Designing a minibinder against YwqK

The target is YwqK, a putative bacterial antitoxin, and the sequence used may be just one domain of it.

Target sequence: MFIKPKKERSKPKPKHSKQNIPKPHPDDPKYVRTKQMAQIGLDKLSRDYVIEHKKLTFLSWDYVTEHGKEFGYELWWDPCDGWFIYDNEEDVNYTGLMYELHEDCSLMYYAYIQDGLEEGVEVNFYPSGKLKSYSIYHKRKNIEIYYEWYENGKIKMHFDDKLKRWFHLDEEGYMLKKAERK

The site spans strands and loops rich in aromatic side chains, with charged groups among them. The binder is a 65-residue, three-helix protein that meets it mainly through helix 2.

Starting binder: MSEDEKELERLLDEALDVDPAVYIGLLSVIRALIAEFRRENGRDPEISELLELIKEYMRRQRERR

Here is the predicted structure of the unmutated complex.
Amino acid sequence: MFIKPKKERSKPKPKHSKQNIPKPHPDDPKYVRTKQMAQIGLDKLSRDYVIEHKKLTFLSWDYVTEHGKEFGYELWWDPCDGWFIYDNEEDVNYTGLMYELHEDCSLMYYAYIQDGLEEGVEVNFYPSGKLKSYSIYHKRKNIEIYYEWYENGKIKMHFDDKLKRWFHLDEEGYMLKKAERK
Amino acid sequence: MSEDEKELERLLDEALDVDPAVYIGLLSVIRALIAEFRRENGRDPEISELLELIKEYMRRQRERR
Repeated sequence: MFIKPKKERSKPKPKHSKQNIPKPHPDDPKYVRTKQMAQIGLDKLSRDYVIEHKKLTFLSWDYVTEHGKEFGYELWWDPCDGWFIYDNEEDVNYTGLMYELHEDCSLMYYAYIQDGLEEGVEVNFYPSGKLKSYSIYHKRKNIEIYYEWYENGKIKMHFDDKLKRWFHLDEEGYMLKKAERK
Repeated sequence: MSEDEKELERLLDEALDVDPAVYIGLLSVIRALIAEFRRENGRDPEISELLELIKEYMRRQRERR
């Protein structure tokens, strides 16, 4: 019988960050938009827009915890061989749904694993329950598409293998640059 | 920013320079390494400890080839 702790409601509320969205500073070399961003339109990459426009659907907490296996308790990871379970004292490559929970027992992520490697959809959530990232793997862990958003819903990172496009942005929508390396 | 934080940024930047898919894949590996460390040690790794885990992962991957 698989029993998971129920979510406890004693988690402190995160402090609300006031959304202070300063106007872009076009003369600041740190704030550069890429050609790919201009072609896609930044507003068409927001979390709510992508969910609605791509018609994304999600598994519930109840379904995931009932049918999946929790990493670290019911399945394990090997850097060379991927995700596995024990079957009669032997390591067996896992096929099925994998998940982890945040400290407050809300869903952290779930992913489908095929023969030890990510295959299909992976979904990550903030502790608030808001979608953090959505990705699709195929052909044994090759990423086909990737979206990641800040908690406020602005796009943070996007990769599309068919379009050969990617970018990584700060919360104001400007490309993160080399200044981070100094 | 600590020297370990700078080194982690350097590793992530190198992966991104190779291929965004490599970078995203490395983020997935880091999540697994952190979760595994947490289970074994009852706490999250410090950045220096995470760096050691990442470097060992990369070493093992090169040896498989």

All structures and outcomes here are computed, not measured. Each candidate is made from the current lead and compared with it. Target residues are labelled as such; all others belong to the binder.

1. Does L16->E, in helix 1, cost us anything in binding? Prediction: No, it gains a great deal. Leucine only rests against target W166, whereas glutamate packs against and hydrogen-bonds to both target W166 and H168. The binder shifts, bringing Y23 onto target W166 too. Both rings can donate hydrogen bonds, which probably explains why a carboxylate suits them. This candidate becomes the current lead.

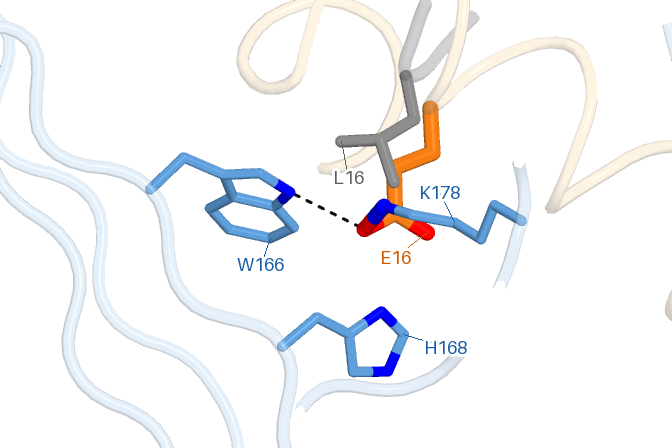
L16->E beside target W166, H168 and K178, with the old side chain gray, the new one orange and target residues blue. Only one of the repeated predictions is pictured each time, with dashes for its possible hydrogen bonds; the discussion ignores those that don't recur across predictions.

2. How do Y23->R and I24->R, in helix 2, change binding? Prediction: They erode it severely. In the current lead, Y23 lies against target M157, W166 and H168, and I24 against target I143, Y146 and F159. With the arginines, no reliable placement emerges. Charge on this largely nonpolar patch is a plausible cause, though neither edit is tested alone. Both are dropped.

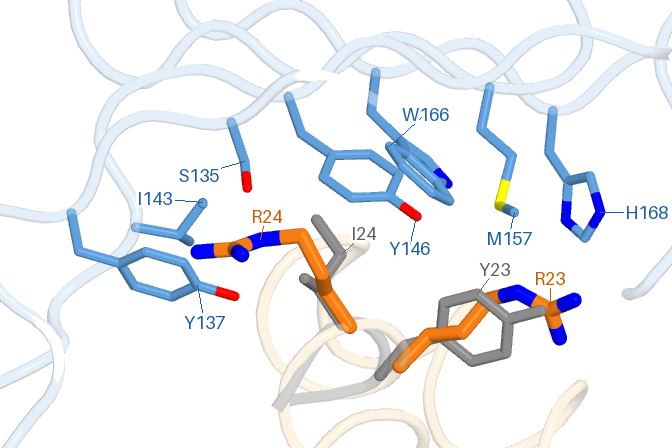
Y23->R and I24->R laid onto the earlier pose, near target I143, Y146, M157 and W166.

3. Do S28->K and E36->Q, in helix 2, do anything to binding? Prediction: Yes, they strengthen it. Serine only grazes target E118, while the longer lysine forms a salt bridge with target E122 and hydrogen-bonds to target Y137. Q36 keeps glutamate's contacts with target F71, W76 and the W77 backbone, and adds packing on target W77. The pose adjusts, and V29 meets target W83. Either edit may contribute, and both enter the current lead.

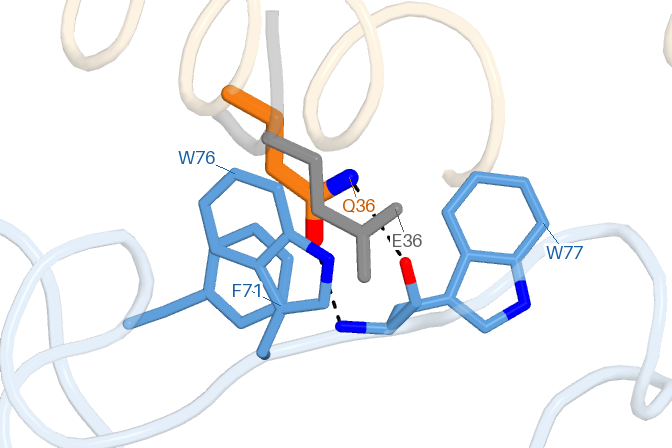
E36->Q beside target F71, W76 and W77.

4. Would the binder bind better or worse after E46->W? Prediction: Neither, it should be similar. This loop position has no lasting contact with the target as either residue, so the large ring apparently has nothing to work with. The edit is not kept.

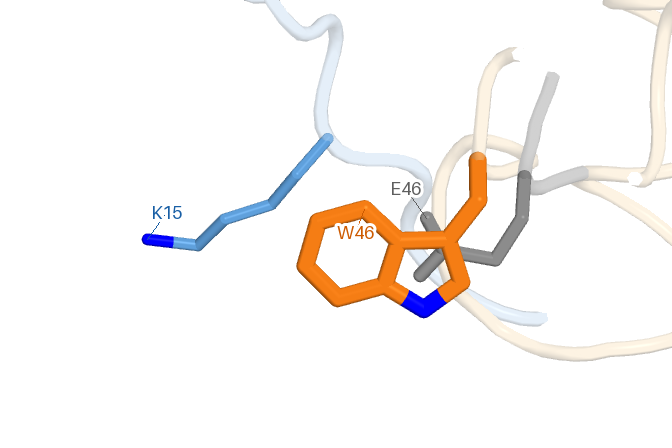
E46->W, shown with target K15.

5. What is the expected outcome of E9->D in helix 1 with E40->M in helix 2? Prediction: Binding is likely comparable to the current lead's. Position 9 stays off the interface. M40 reaches target W76, which glutamate does not, but V29 and A32 lose target W83, so the changes may cancel. Neither edit is kept.

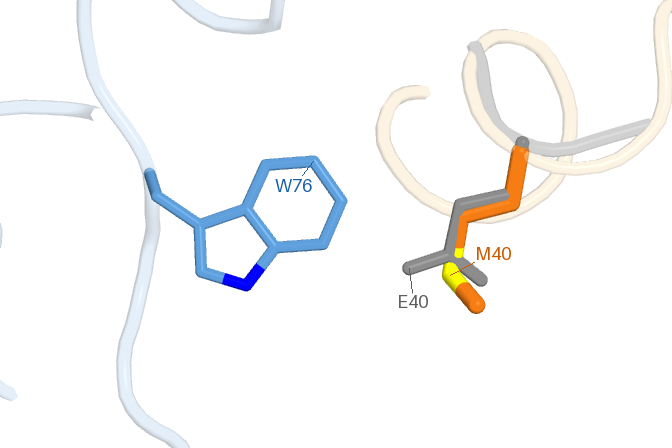
E40->M beside target W76.

6. Suppose E16->M and E40->Y are introduced: what happens to binding? Prediction: It probably weakens. Methionine packs against target M157, W166 and H168 but gives up glutamate's hydrogen bonds. Y40 picks up target W76, while I24 loses target F159 and K28 its hydrogen bond to target Y137. Extra packing seems a poor trade for these polar contacts, although the edits cannot be separated. The current lead stands.

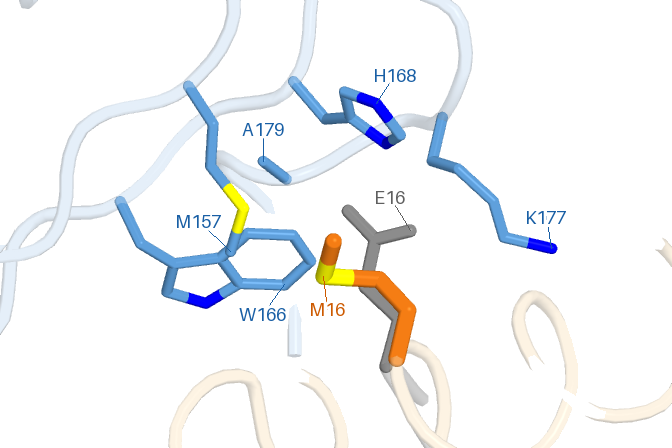
E16->M among target M157, W166, H168 and K177.

7. Do I24->L and R31->D, in helix 2, cost us anything? Prediction: Yes, binding falls. Leucine keeps target Y146, F159 and W166 but misses I143. R31 packs on target Y109, pairs with target E122 and hydrogen-bonds to target N124; aspartate does none of this, and the binder moves. A short acid near a target acid is a likely problem, but leucine may share the blame. Both are discarded.

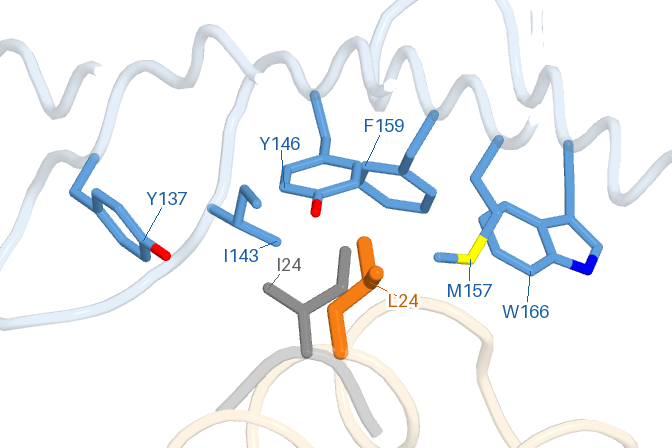
I24->L among target I143, Y146, F159 and W166.

8. How does R38->V, in helix 2, change binding? Prediction: It leaves binding about as is. Neither side chain holds a steady contact in this comparison, and a shift that takes V29 off target W83 carries no evident cost. R38 stays.

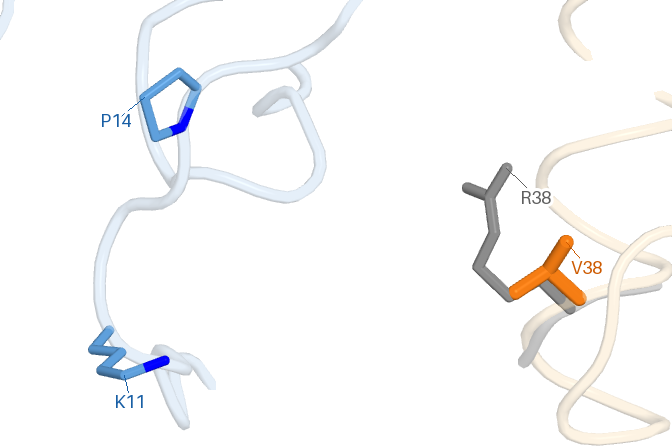
R38->V, shown with target K11 and P14.

9. Do D13->Y in helix 1 and Y23->W in helix 2 affect binding at all? Prediction: Yes, they weaken it greatly. Position 13 only brushes target K177 either way. W23 keeps target M157 and H168 but loses W166, and E16's hydrogen bond to that tryptophan goes too. V29 and A32 also leave target W83. The larger ring may crowd this corner, though losing D13's charge could matter as well. Neither edit survives.

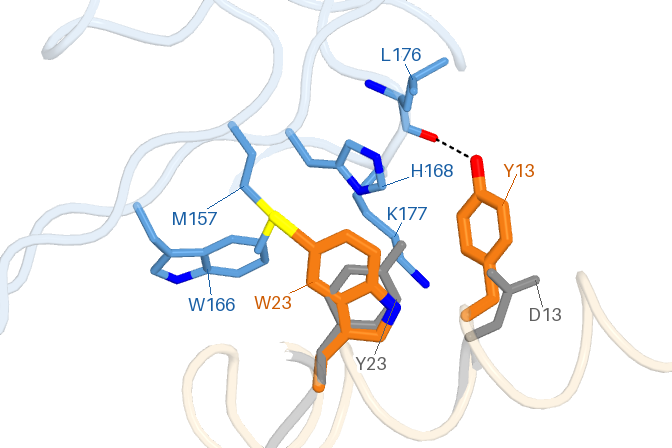
D13->Y and Y23->W near target M157, W166, H168 and K177.

10. Would binding be better or worse after A32->N and Q36->A, in helix 2? Prediction: Better. Asparagine keeps alanine's packing on target F71, W77 and W83 and adds a hydrogen bond to target Y109. A36 gives up glutamine's contacts, merely skimming target F71. The binder resettles: A21 meets target F159 and R60 pairs with target D78, while V29 leaves target W83 and Y57 leaves target W77. A small amide plausibly suits an aromatic pocket with a hydroxyl nearby, but the gain belongs to the pair, which joins the current lead.

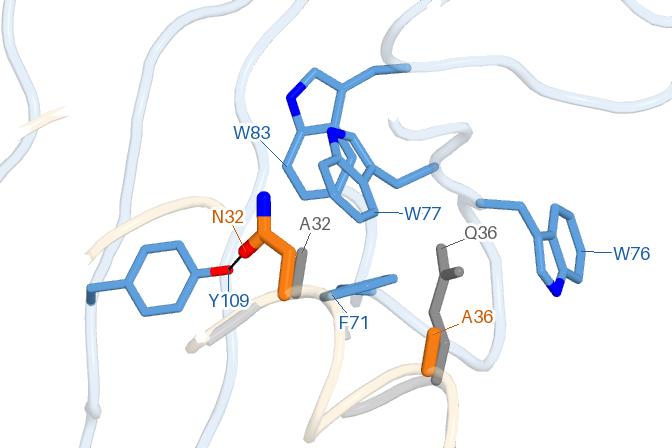
A32->N and Q36->A among target F71, W76, W77, W83 and Y109.

11. What outcome is expected from E16->W with K28->H? Prediction: Binding is likely much impaired. E16 by now adds salt bridges with target K177 and R181 to its hydrogen bonds; tryptophan offers only packing. Histidine retains a hydrogen bond to target Y137 but loses lysine's links to target E122 and S135. Removing two well-matched charges probably explains the loss. E16 and K28 stay.

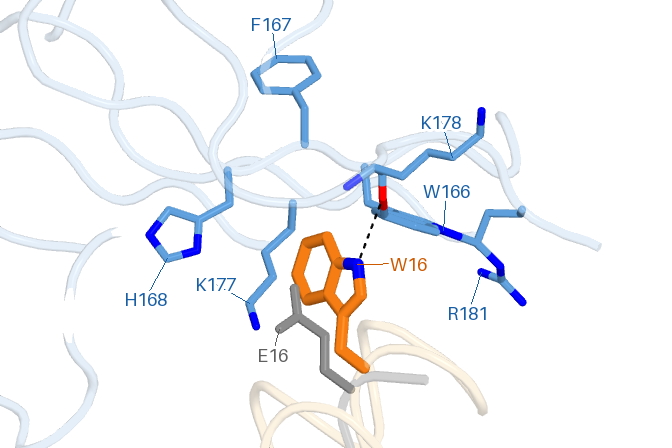
E16->W beside target W166, H168, K177 and R181.

12. Suppose D19->P, in the loop before helix 2, and R39->Q, within that helix, are introduced: what follows? Prediction: Binding probably weakens sharply. D19's faint touch on target F159 vanishes, and Q39 keeps target G72 but loses Y73. These local changes seem too small to explain the result. The binder also moves, pulling E16 off target W166, perhaps because proline constrains the loop. Both edits are dropped.

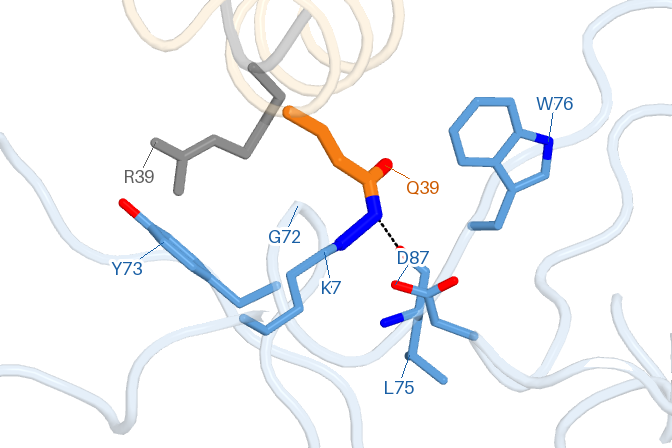
R39->Q near target G72, Y73 and W76.

13. Do L33->P in helix 2 and R64->K near the C terminus cost us anything? Prediction: Yes, much binding is lost. Proline still touches target W77, but it lacks a backbone NH and may distort the helix. K64 loses arginine's packing on target C80 and salt bridge with target D81. In the altered pose, N32 leaves target W83 and Y57 leaves target P79. Either edit could be responsible, and neither is kept.

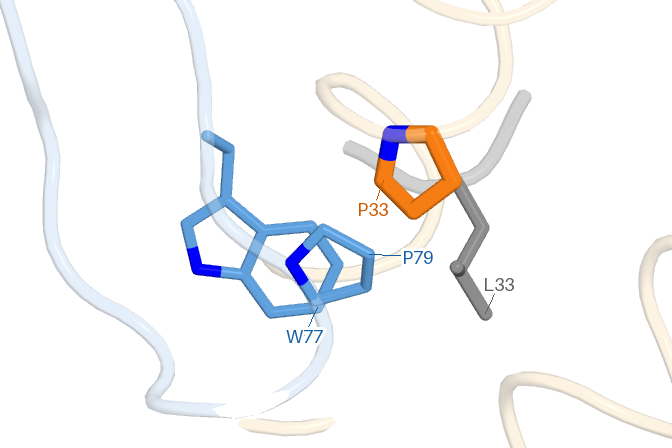
L33->P beside target W77 and P79.

14. How does P20->A, at the start of helix 2, change binding? Prediction: It erodes it. Both residues touch target F159 and W166, but the pose shifts, separating A21 from target F159 and E16 from target K177. New salt bridges from K28 and R31 to target E118 do not compensate. Proline fits well at a helix's start, and its rigid ring may seat the binder against these aromatics. P20 stays.

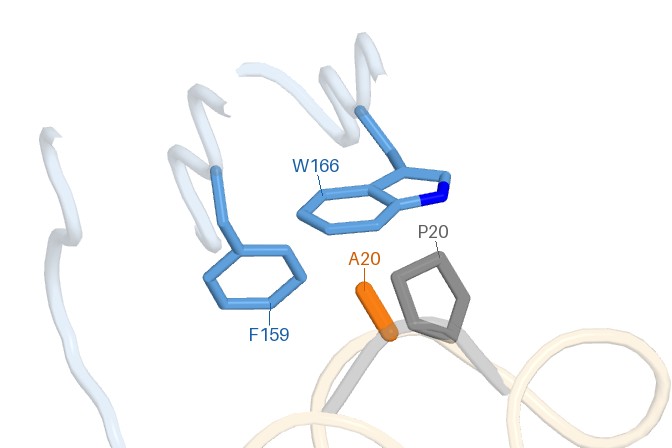
P20->A beside target F159 and W166.

15. Does L8->T, in helix 1, do anything to binding? Prediction: Not really, it is neutral. Neither residue engages the target steadily. E16's salt bridge with target K177 and Y23's contact with target M157 lapse without apparent penalty. The current lead is unchanged.

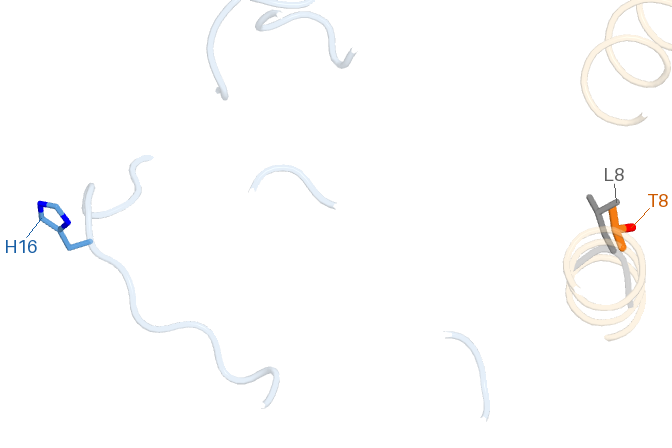
L8->T, shown with target H16.

16. Would binding be better or worse after E9->W and D19->E? Prediction: Neither, it should be similar. Position 9 remains out of contact, and E19 grazes target F159 as aspartate does. E16's salt bridge with target K177 again disappears, suggesting that it is dispensable. Neither edit is adopted.

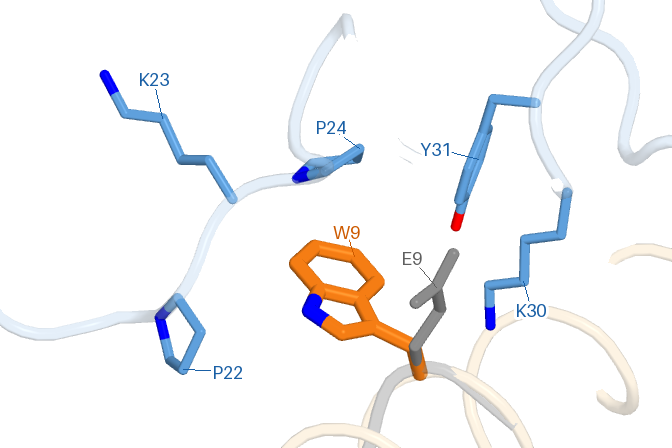
E9->W with the old binder laid onto the new pose, shown with target P22, K23, P24, K30 and Y31.

The best design is candidate 10, carrying L16->E, S28->K, A32->N and E36->A (by way of glutamine). It is predicted to bind far better than the start, with a confidently modelled interface.

Final binder: MSEDEKELERLLDEAEDVDPAVYIGLLKVIRNLIAAFRRENGRDPEISELLELIKEYMRRQRERR

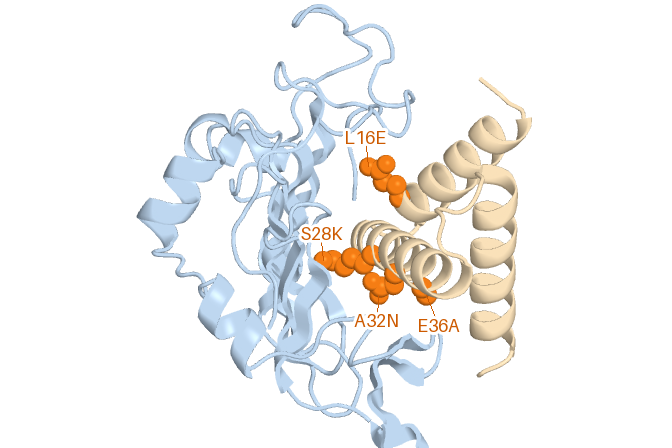
The final complex, with the target pale blue, the binder pale orange and side chains that differ from the start as orange spheres.

For this target, the predictions favor a helix that covers aromatic surfaces while answering the polar groups among them. The clearest single preferences are glutamate at 16, hydrogen-bonding to target W166 and H168, and proline at 20, against target F159 and W166. Paired edits support tyrosine at 23 and isoleucine at 24 on the nonpolar patch, long basic side chains at 28 and 31 facing target E122, and asparagine at 32 reaching target Y109, alongside alanine at 36. L33, R39 and R64 are worth retaining on similarly shared evidence.

The predictions disfavor nonpolar residues at 16 and, less certainly, arginines at 23 and 24, a bulkier ring at 23, an acid at 31 and proline at 19 or 33. Edits away from the interface, at 8, 9 and 46, bring no predicted gain.